The target is a GGDEF domain-containing protein from an unclassified Colwellia, possibly a single domain of it.

Target sequence: MSCSLTGALNRIGLRKCFDQLTPTDLQNLSIIFLNIDNYQDLSPNYGQPMADKILQLFVGEINITCRSSDTLVRWNTEEFLLACPDTTLAQAVAVADKIRANIVDSAWPKGIQLSCSTGVAQMHDEDLNHFVARANKALYKAKNTGSNRTAAA

Starting nanobody, numbered sequentially along the chain: QVQLQESGGGVVGPGGSLRLACAFSGRVDFIDLMAWFRQTPGEERDFVAAISLKTGNTSYGDFVEGRFTITRDNAKNTVNLQMNFLKPEDTADYYCAAVQLDFDEPTEDYWGQGTQVTVSS

Modelled complex:
């Protein structure tokens, strides 16, 4: 299952991918939850077609940075989750930092300056919902302490 | 190829402060990120803080809540963790780690031997 605008999986697609992972795949599974900072300002200021274009370009920047084994999921309007098999928590933090740096340094249409906030977690002995919730909590900590930063669970 | 040595651990009372240091040497040009983790016996390692050697960006574990600050001393090839307002739950072995990103196949992360922090109530 995928989002037609961005090509990213949806939550149902994530569940199916997760259910297919072997115990070896799960040994070092990390996720990066990403939120585009101030996305709600884009449509009023630049129109919905520009806001949609920003989403497409944002996904493109993530795909350039991640490995082919990583899976990108659109969680809701401006939130994405990157699932990173065979990736330790420290490695996932480094990837999140690289994504954020690339977003800040990119040239966006109309001179827009874009950033994102990220929350990172590594899989414990837990179900998928609890795993995602830990990364989401870290994401909201990042947003509440100034945005454009990474927090990890 | 990368050697890490932690120092600065010790015993303090609640609300106290400690400053941890991690000296790194060897093939340091390939390091993307330096990080601190902590671990109590029988538990998984918790992420504490990280600093990118490429961007200077910092990140923190959610339990840190503004109490810790990671900095880099470029002249000495060290990263420091200033730990303020320490709580008993901060008691752990603290480990320095170096991360080199390899998008074809990540190599083993480099880890120090650890330094003990004890916050006695």
């Amino acid at each position: 299952m995928s989002c037609s605008l961005t090509g990213a999986l949806n939550r149902i697609g994530l569940r199916k991918c997760f259910d297919q992972l072997t115990p070896t795949d799960l040994q070092n599974l990390s996720i990066i939850f990403l939120n585009i900072d101030n996305y709600q300002d884009l449509s009023p200021n630049y129109g919905q077609p520009m806001a949609d274009k920003i989403l497409q370009l944002f996904v493109g920047e993530i795909n350039i940075t991640c490995r082919s084994s990583d899976t990108l999921v659109r969680w809701n309007t401006e939130e994405f989750l990157l699932a990173c098999p065979d990736t330790t928590l420290a490695q996932a933090v480094a990837v999140a930092d690289k994504i954020r740096a690339n977003i800040v340094d990119s040239a966006w249409p109309k001179g827009i300056q874009l950033s994102c906030s990220t929350g990172v977690a590594q899989m414990h002995d837990e179900d998928l919902n609890h795993f995602v919730a830990r990364a989401n909590k870290a994401l909201y900590k990042a947003k509440n302490t100034g945005s454009n930063r990474t927090a990890a669970a | 190829q990368v050697q890490l040595q932690e120092s600065g651990g010790g015993v303090v009372g609640p609300g106290g402060s400690l400053r941890l240091a991690c000296a790194f040497s060897g093939r340091v040009d390939f390091i993307d990120l330096m990080a601190w983790f902590r671990q109590t016996p029988g538990e998984e390692r918790d992420f504490v803080a990280a600093i990118s050697l490429k961007t200077g960006n910092t990140s923190y574990g959610d339990f840190v809540e503004g109490r810790f600050t990671i900095t880099r001393d470029n002249a000495k090839n060290t990263v420091n963790l200033q730990m303020n307002f320490l709580k008993p739950e901060d008691t752990a072995d603290y480990y320095c780690a170096a991360v080199q990103l390899d998008f074809d196949e990540p190599t083993e992360d480099y880890w120090g031997q650890g330094t003990q922090v004890t916050v006695s109530s």

Every structure and effect described here comes from a computational prediction, and no binding was measured.

The first mutant changes Ser59 to His in the nanobody's CDR2, and predicted affinity is much lower. In the parent, the small serine rests against Thr150, on a strand of the target. With histidine, the nanobody can no longer be placed reliably. A broad, rigid ring may fit this spot poorly, but without a dependable structure that remains an inference.

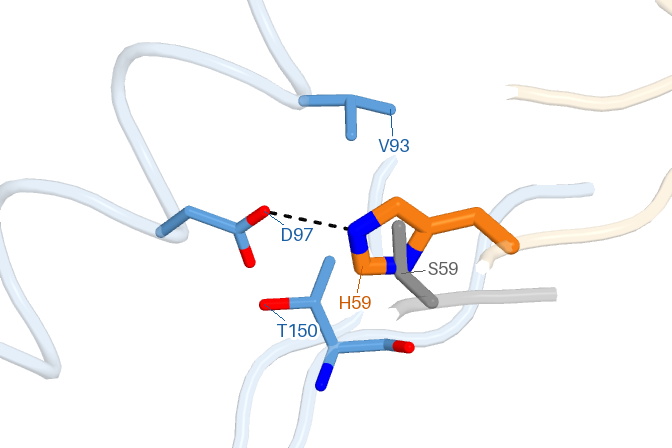
Ser59 to His near target Val93, Asp97 and Thr150, with the old side chain in gray, the new one in orange and target residues in blue. Throughout, dashed lines are the polar contacts of just the one model drawn; the description keeps to bonds found in a majority of the models.

Leu101 to Phe, in CDR3, is predicted to destabilize the complex severely. The leucine lies against Ala94 and Val95 on a target helix, while the mutant has no trustworthy binding mode. Both side chains are hydrophobic, which suggests that this patch also selects for shape.

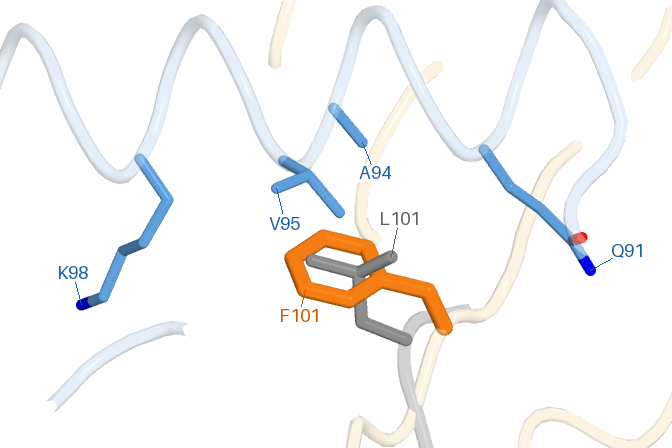
Leu101 to Phe, with target Gln91, Ala94, Val95 and Lys98.

With Thr107 to Ala, also in CDR3, the modelled interaction gets stronger. The threonine only grazes the target's Gln91, whereas the alanine settles against it. Removing the branched side chain plausibly lets the loop come closer. This mutant becomes the parent.

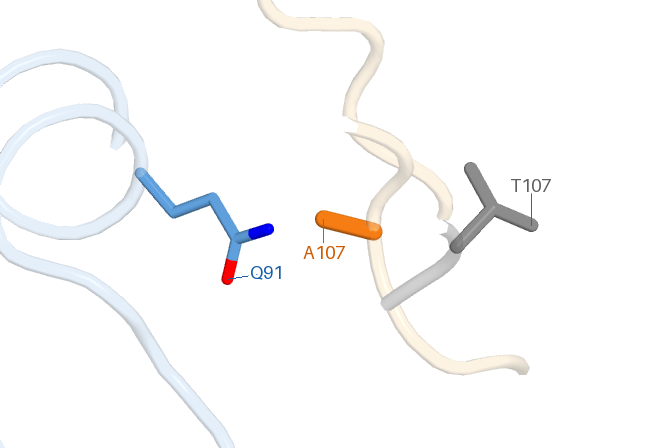
Thr107 to Ala beside target Gln91, with the old binder laid onto the new pose.

Changing Ser59 to Ile leaves predicted affinity about the same. Isoleucine keeps the contact with target Thr150 and also reaches Val93 and Ala151. In the nanobody framework, Asp62 gains a salt bridge to target Lys141, but Phe47 loses touch with Val93, so gains and losses may cancel. The position evidently accepts an aliphatic side chain more readily than the histidine ring. The parent is unchanged.

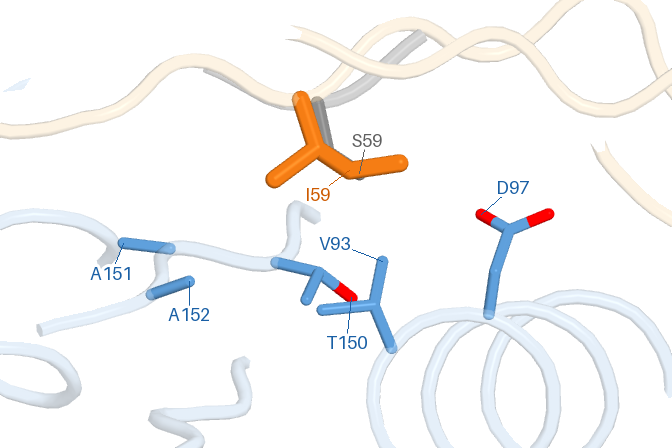
Ser59 to Ile, with target Val93, Asp97, Thr150, Ala151 and Ala152.

The next mutant combines Ser52 to Thr in CDR2 with Glu108 to Pro and Asp109 to Phe in CDR3, and it ranks far lower. In the parent, Ser52 hydrogen-bonds to target Asp97, Glu108 brushes Gln91, and Asp109 hydrogen-bonds to Thr88 and Gln91. The mutant yields no reliable complex. Phenylalanine cannot make the aspartate's side-chain bonds and proline restricts the backbone, but no single mutation can be blamed.

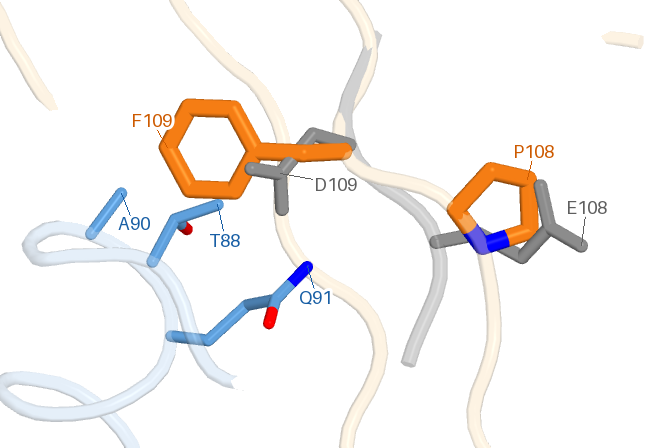
Asp109 to Phe and Glu108 to Pro near target Thr88, Ala90 and Gln91, with the mutant laid onto the parent's pose.

For Thr55 to Asp, in CDR2, the predicted effect is strongly negative. The threonine hydrogen-bonds to the target's Asp97, and after the change the nanobody's position is uncertain. The likely reason is that a hydrogen-bond donor has given way to a carboxylate, which would repel the target's own.

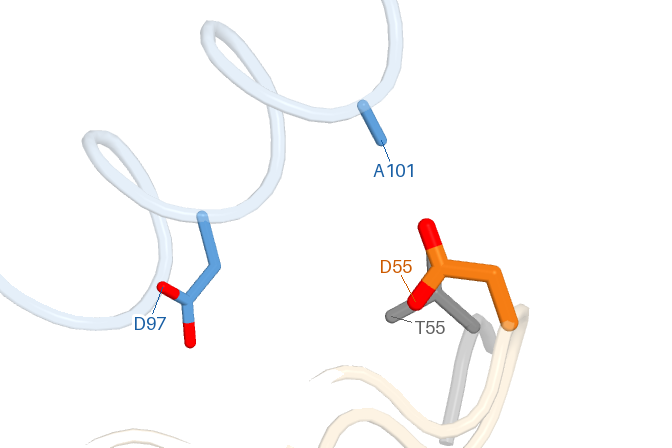
Thr55 to Asp, with target Asp97 and Ala101.

Leu101 to Ile makes the modelled interaction much weaker. Leucine's contact with target Ala94 and Val95 gives way to an ill-defined complex. Isoleucine is the same size but branches nearer the backbone, so, together with the phenylalanine result, this points to a need for leucine's particular shape.

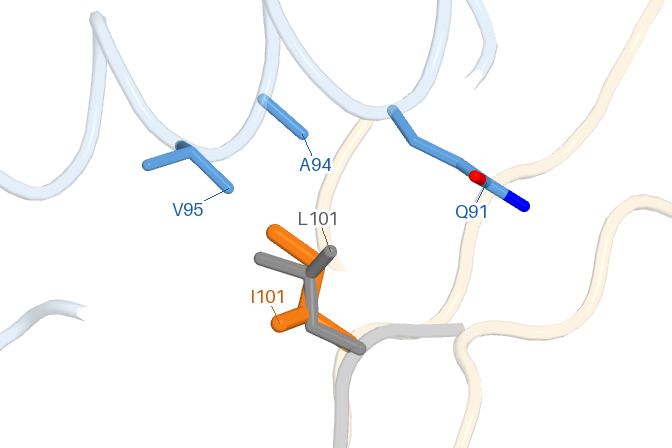
Leu101 to Ile, with target Gln91, Ala94 and Val95.

Phe103 to Tyr, in CDR3, ranks about level with the parent, which is retained. The phenylalanine leans on Arg67 in a target loop, while the tyrosine only skims Arg67 and Thr65. Since loosening this contact costs so little, the ring probably contributes little.

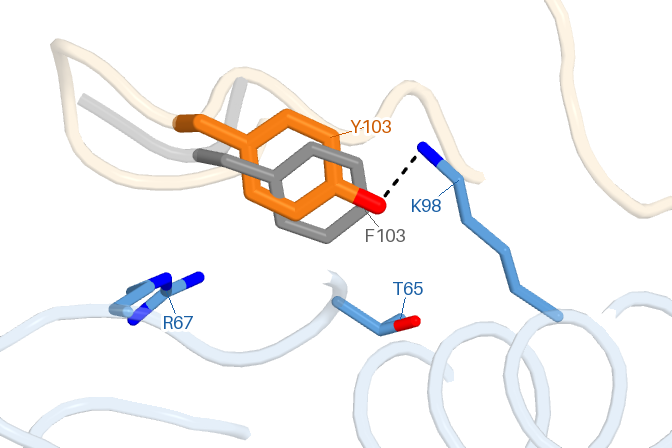
Phe103 to Tyr, with target Thr65, Arg67 and Lys98.

When Pro106 is changed to Ile in CDR3, the predicted effect is neutral, and the mutation is not kept. Neither residue makes lasting contact with the target, so the new hydrophobic side chain appears to have nothing to bury itself against.

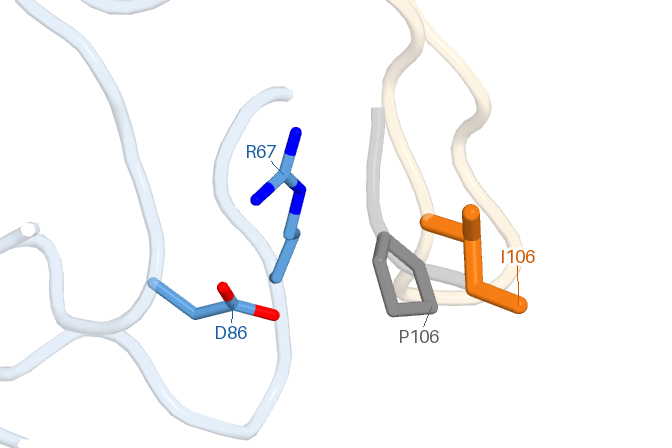
Pro106 to Ile, with target Arg67 and Asp86.

Three CDR3 mutations together, Leu101 to Ser, Asp102 to Ser and Glu105 to Asp, give a far lower predicted affinity. No dependable binding mode is found. In the parent, Asp102 only grazes target Arg67 and Glu105 has no persistent partner, whereas Leu101 covers Ala94 and Val95. Losing the leucine is the natural suspect, given the other mutants there, though this combination does not isolate it.

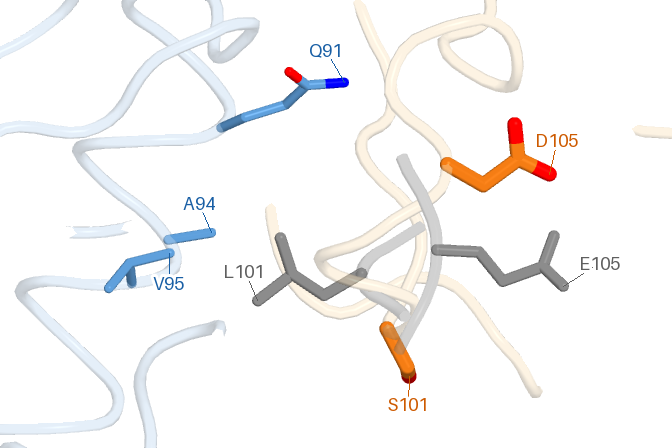
Leu101 to Ser and Glu105 to Asp, with target Gln91, Ala94 and Val95.

Asn57 to Asp, in CDR2, is predicted to destabilize the complex greatly. The asparagine hydrogen-bonds to target Asp97, and the mutant cannot be positioned with any certainty. Aspartate has nearly the same shape but lacks the amide donor, so, as at position 55, a favorable bond probably turns into repulsion.

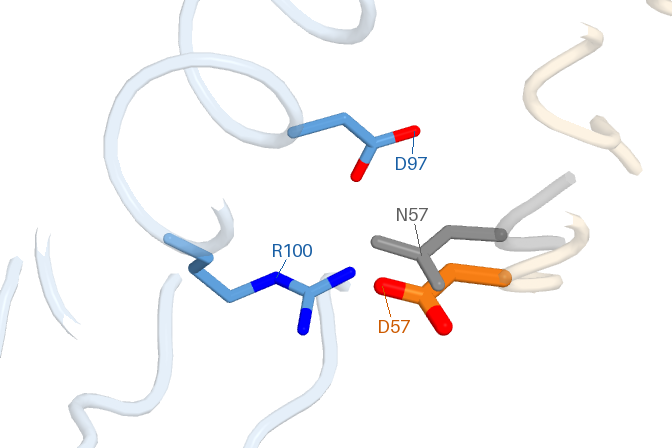
Asn57 to Asp, with target Asp97 and Arg100.

Asn57 to Arg also ranks lower, though less drastically. A positive charge might seem a good match for target Asp97, but the hydrogen bond is lost. The long side chain instead lies against Ala101 and Val104, close to the like charge of the target's Arg100. The nanobody's Ser52 also loses its bond to Asp97, and Phe47 its contact with Leu89. A short, neutral donor seems to suit a site that has both charges nearby.

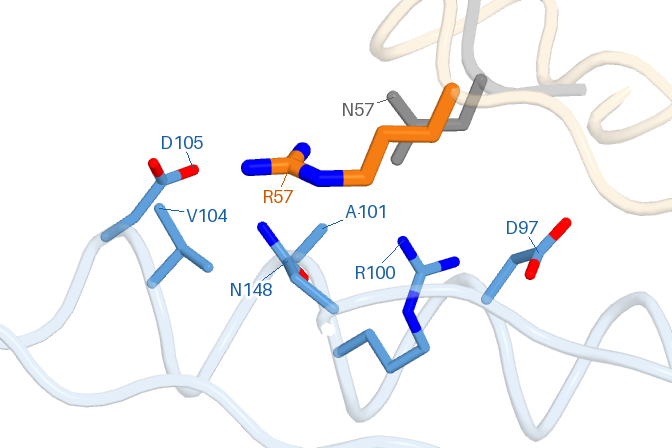
Asn57 to Arg, with target Asp97, Arg100, Ala101 and Val104.

With Ser52 to Ala, Asn57 to Ser and Pro106 to Asn, the modelled interaction gets far weaker. The parent's Ser52 and Asn57 both bond to target Asp97, while Pro106 has no regular contact. The mutant has no credible placement. Alanine lacks a hydroxyl and serine may be too short to replace asparagine, but the individual effects cannot be separated.

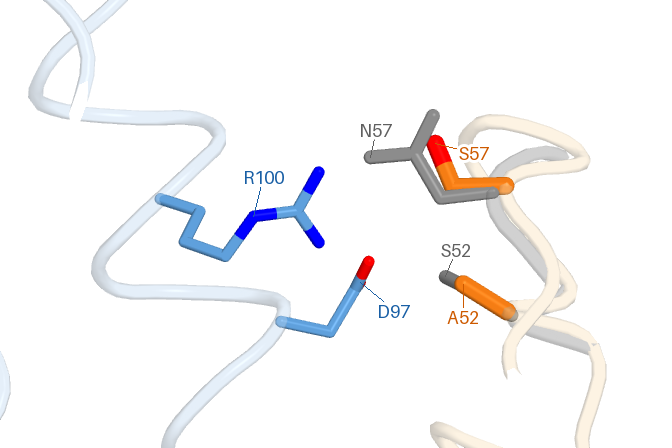
Asn57 to Ser and Ser52 to Ala near target Asp97 and Arg100, with the mutant laid onto the parent's pose.

Phe103 to Pro raises predicted affinity. The ring that rested on target Arg67 is replaced by a residue that scarcely reaches it, so the contacts do not explain the gain. Proline may steady the CDR3 backbone, which would fit the earlier sign that the aromatic contact matters little. The mutation joins Ala107 in the parent.

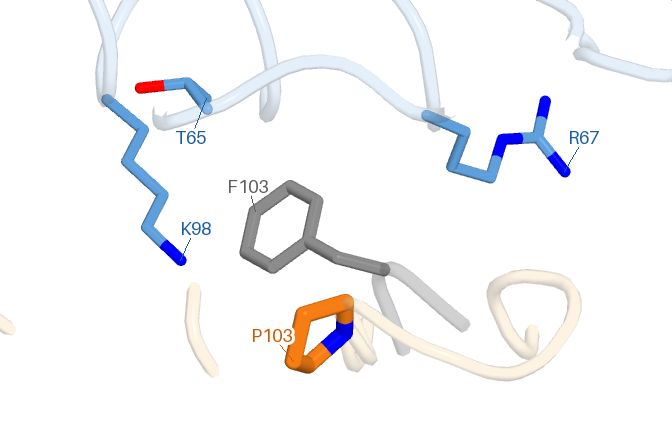
Phe103 to Pro, with target Thr65, Arg67 and Lys98.

Asp109 to Glu is predicted to stabilize the complex. The hydrogen bonds to target Thr88 and Gln91 are preserved, while the side chain's close packing shifts from Gln91 to Thr88. The extra methylene may let the carboxylate reach the same partners more comfortably. This mutation is carried forward too.

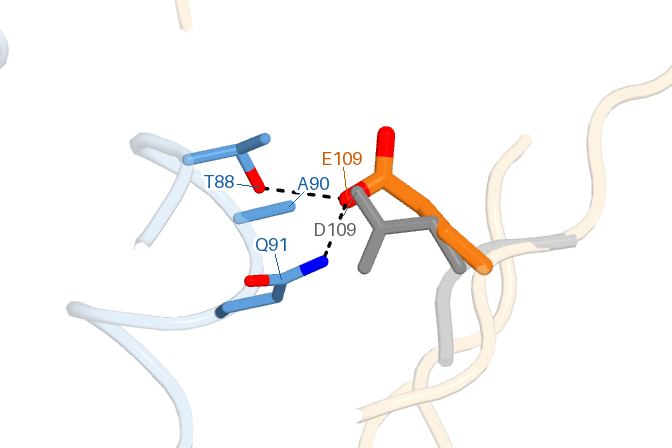
Asp109 to Glu, with target Thr88, Ala90 and Gln91.

A mutant carrying Thr58 to Pro and Ser59 to Ile in CDR2, with Glu105 to Phe in CDR3, ranks higher. Ile59 touches target Val93 and Asp97 as well as Thr150. Position 58 loses its faint contact with Thr150, and position 105 trades the backbone hydrogen bond it makes to Arg67 in this parent for a glancing touch. The nanobody's Phe47 also leaves Val93, and Ser52 no longer bonds to Asp97. Ile59 alone was neutral in an earlier parent, so the gain can only be assigned to the set. All three mutations pass into the parent.

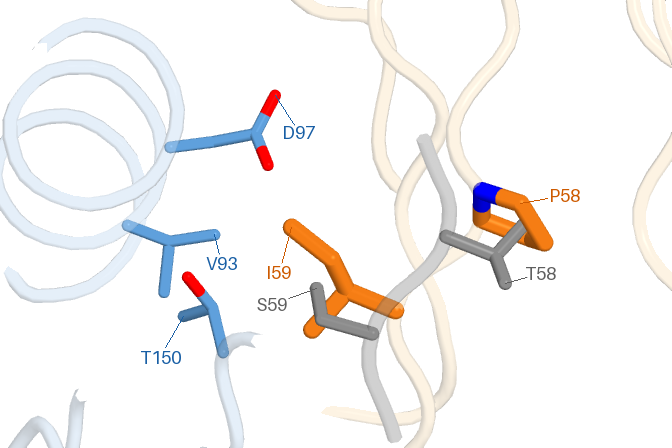
Ser59 to Ile and Thr58 to Pro, with target Val93, Asp97 and Thr150.

Met34 to Val, in CDR1, has no appreciable effect on predicted affinity. Neither side chain holds a contact with the target. The nanobody's Gly61 gains a backbone hydrogen bond to target Lys141, without evident benefit, and the parent stays as it is.

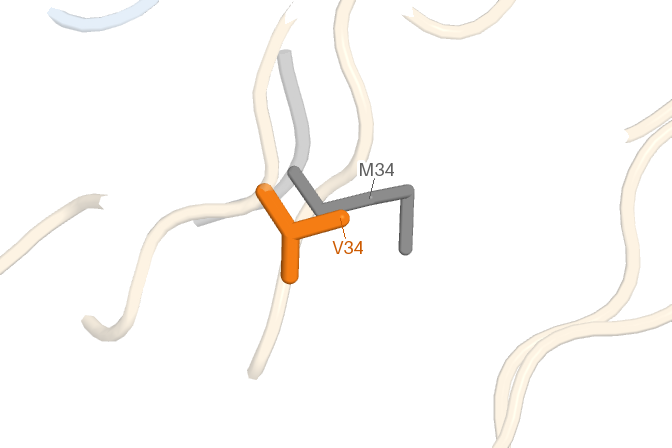
Met34 to Val, with no target residue close enough to be drawn.

The best design therefore carries Thr58 to Pro, Ser59 to Ile, Phe103 to Pro, Glu105 to Phe, Thr107 to Ala and Asp109 to Glu. It ranks far higher than the starting nanobody, and its interface is predicted with confidence.

Final sequence: QVQLQESGGGVVGPGGSLRLACAFSGRVDFIDLMAWFRQTPGEERDFVAAISLKTGNPIYGDFVEGRFTITRDNAKNTVNLQMNFLKPEDTADYYCAAVQLDPDFPAEEYWGQGTQVTVSS

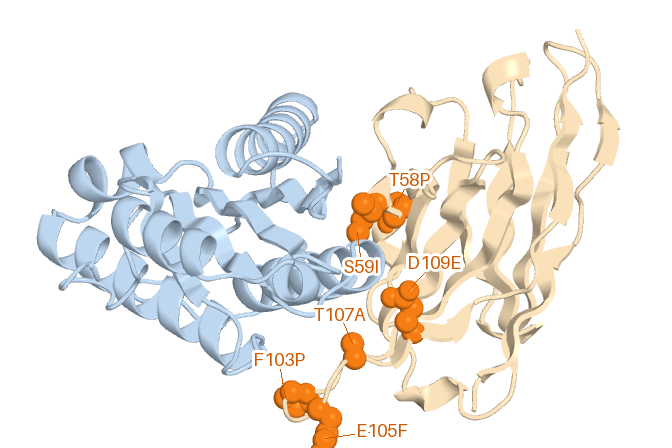
The whole final complex, with the target in pale blue, the binder in pale orange and the side chains that differ from the start as orange spheres.

The predictions favor a binder that covers the target's helical face from Leu89 to Val95 with well-fitted hydrophobic side chains. The nanobody's Leu33, Phe37, Phe47, Val99 and Leu101 do this, and position 101 prefers leucine to either isoleucine or phenylalanine. Ile59 can span the target's Val93 and Thr150, where histidine is disfavored.

Around that patch, target Asp97 favors neutral hydrogen-bond donors, notably the binder's Asn57. Acidic residues at binder positions 55 and 57 are best avoided, as is an arginine at 57 that approaches target Arg100. Target Thr88 and Gln91 are well served by glutamate at binder position 109, with a small alanine at 107, and the binder's Asp62 pairs with target Lys141. Close packing against target Arg67 appears dispensable, and the predictions favor proline over an aromatic ring at binder position 103.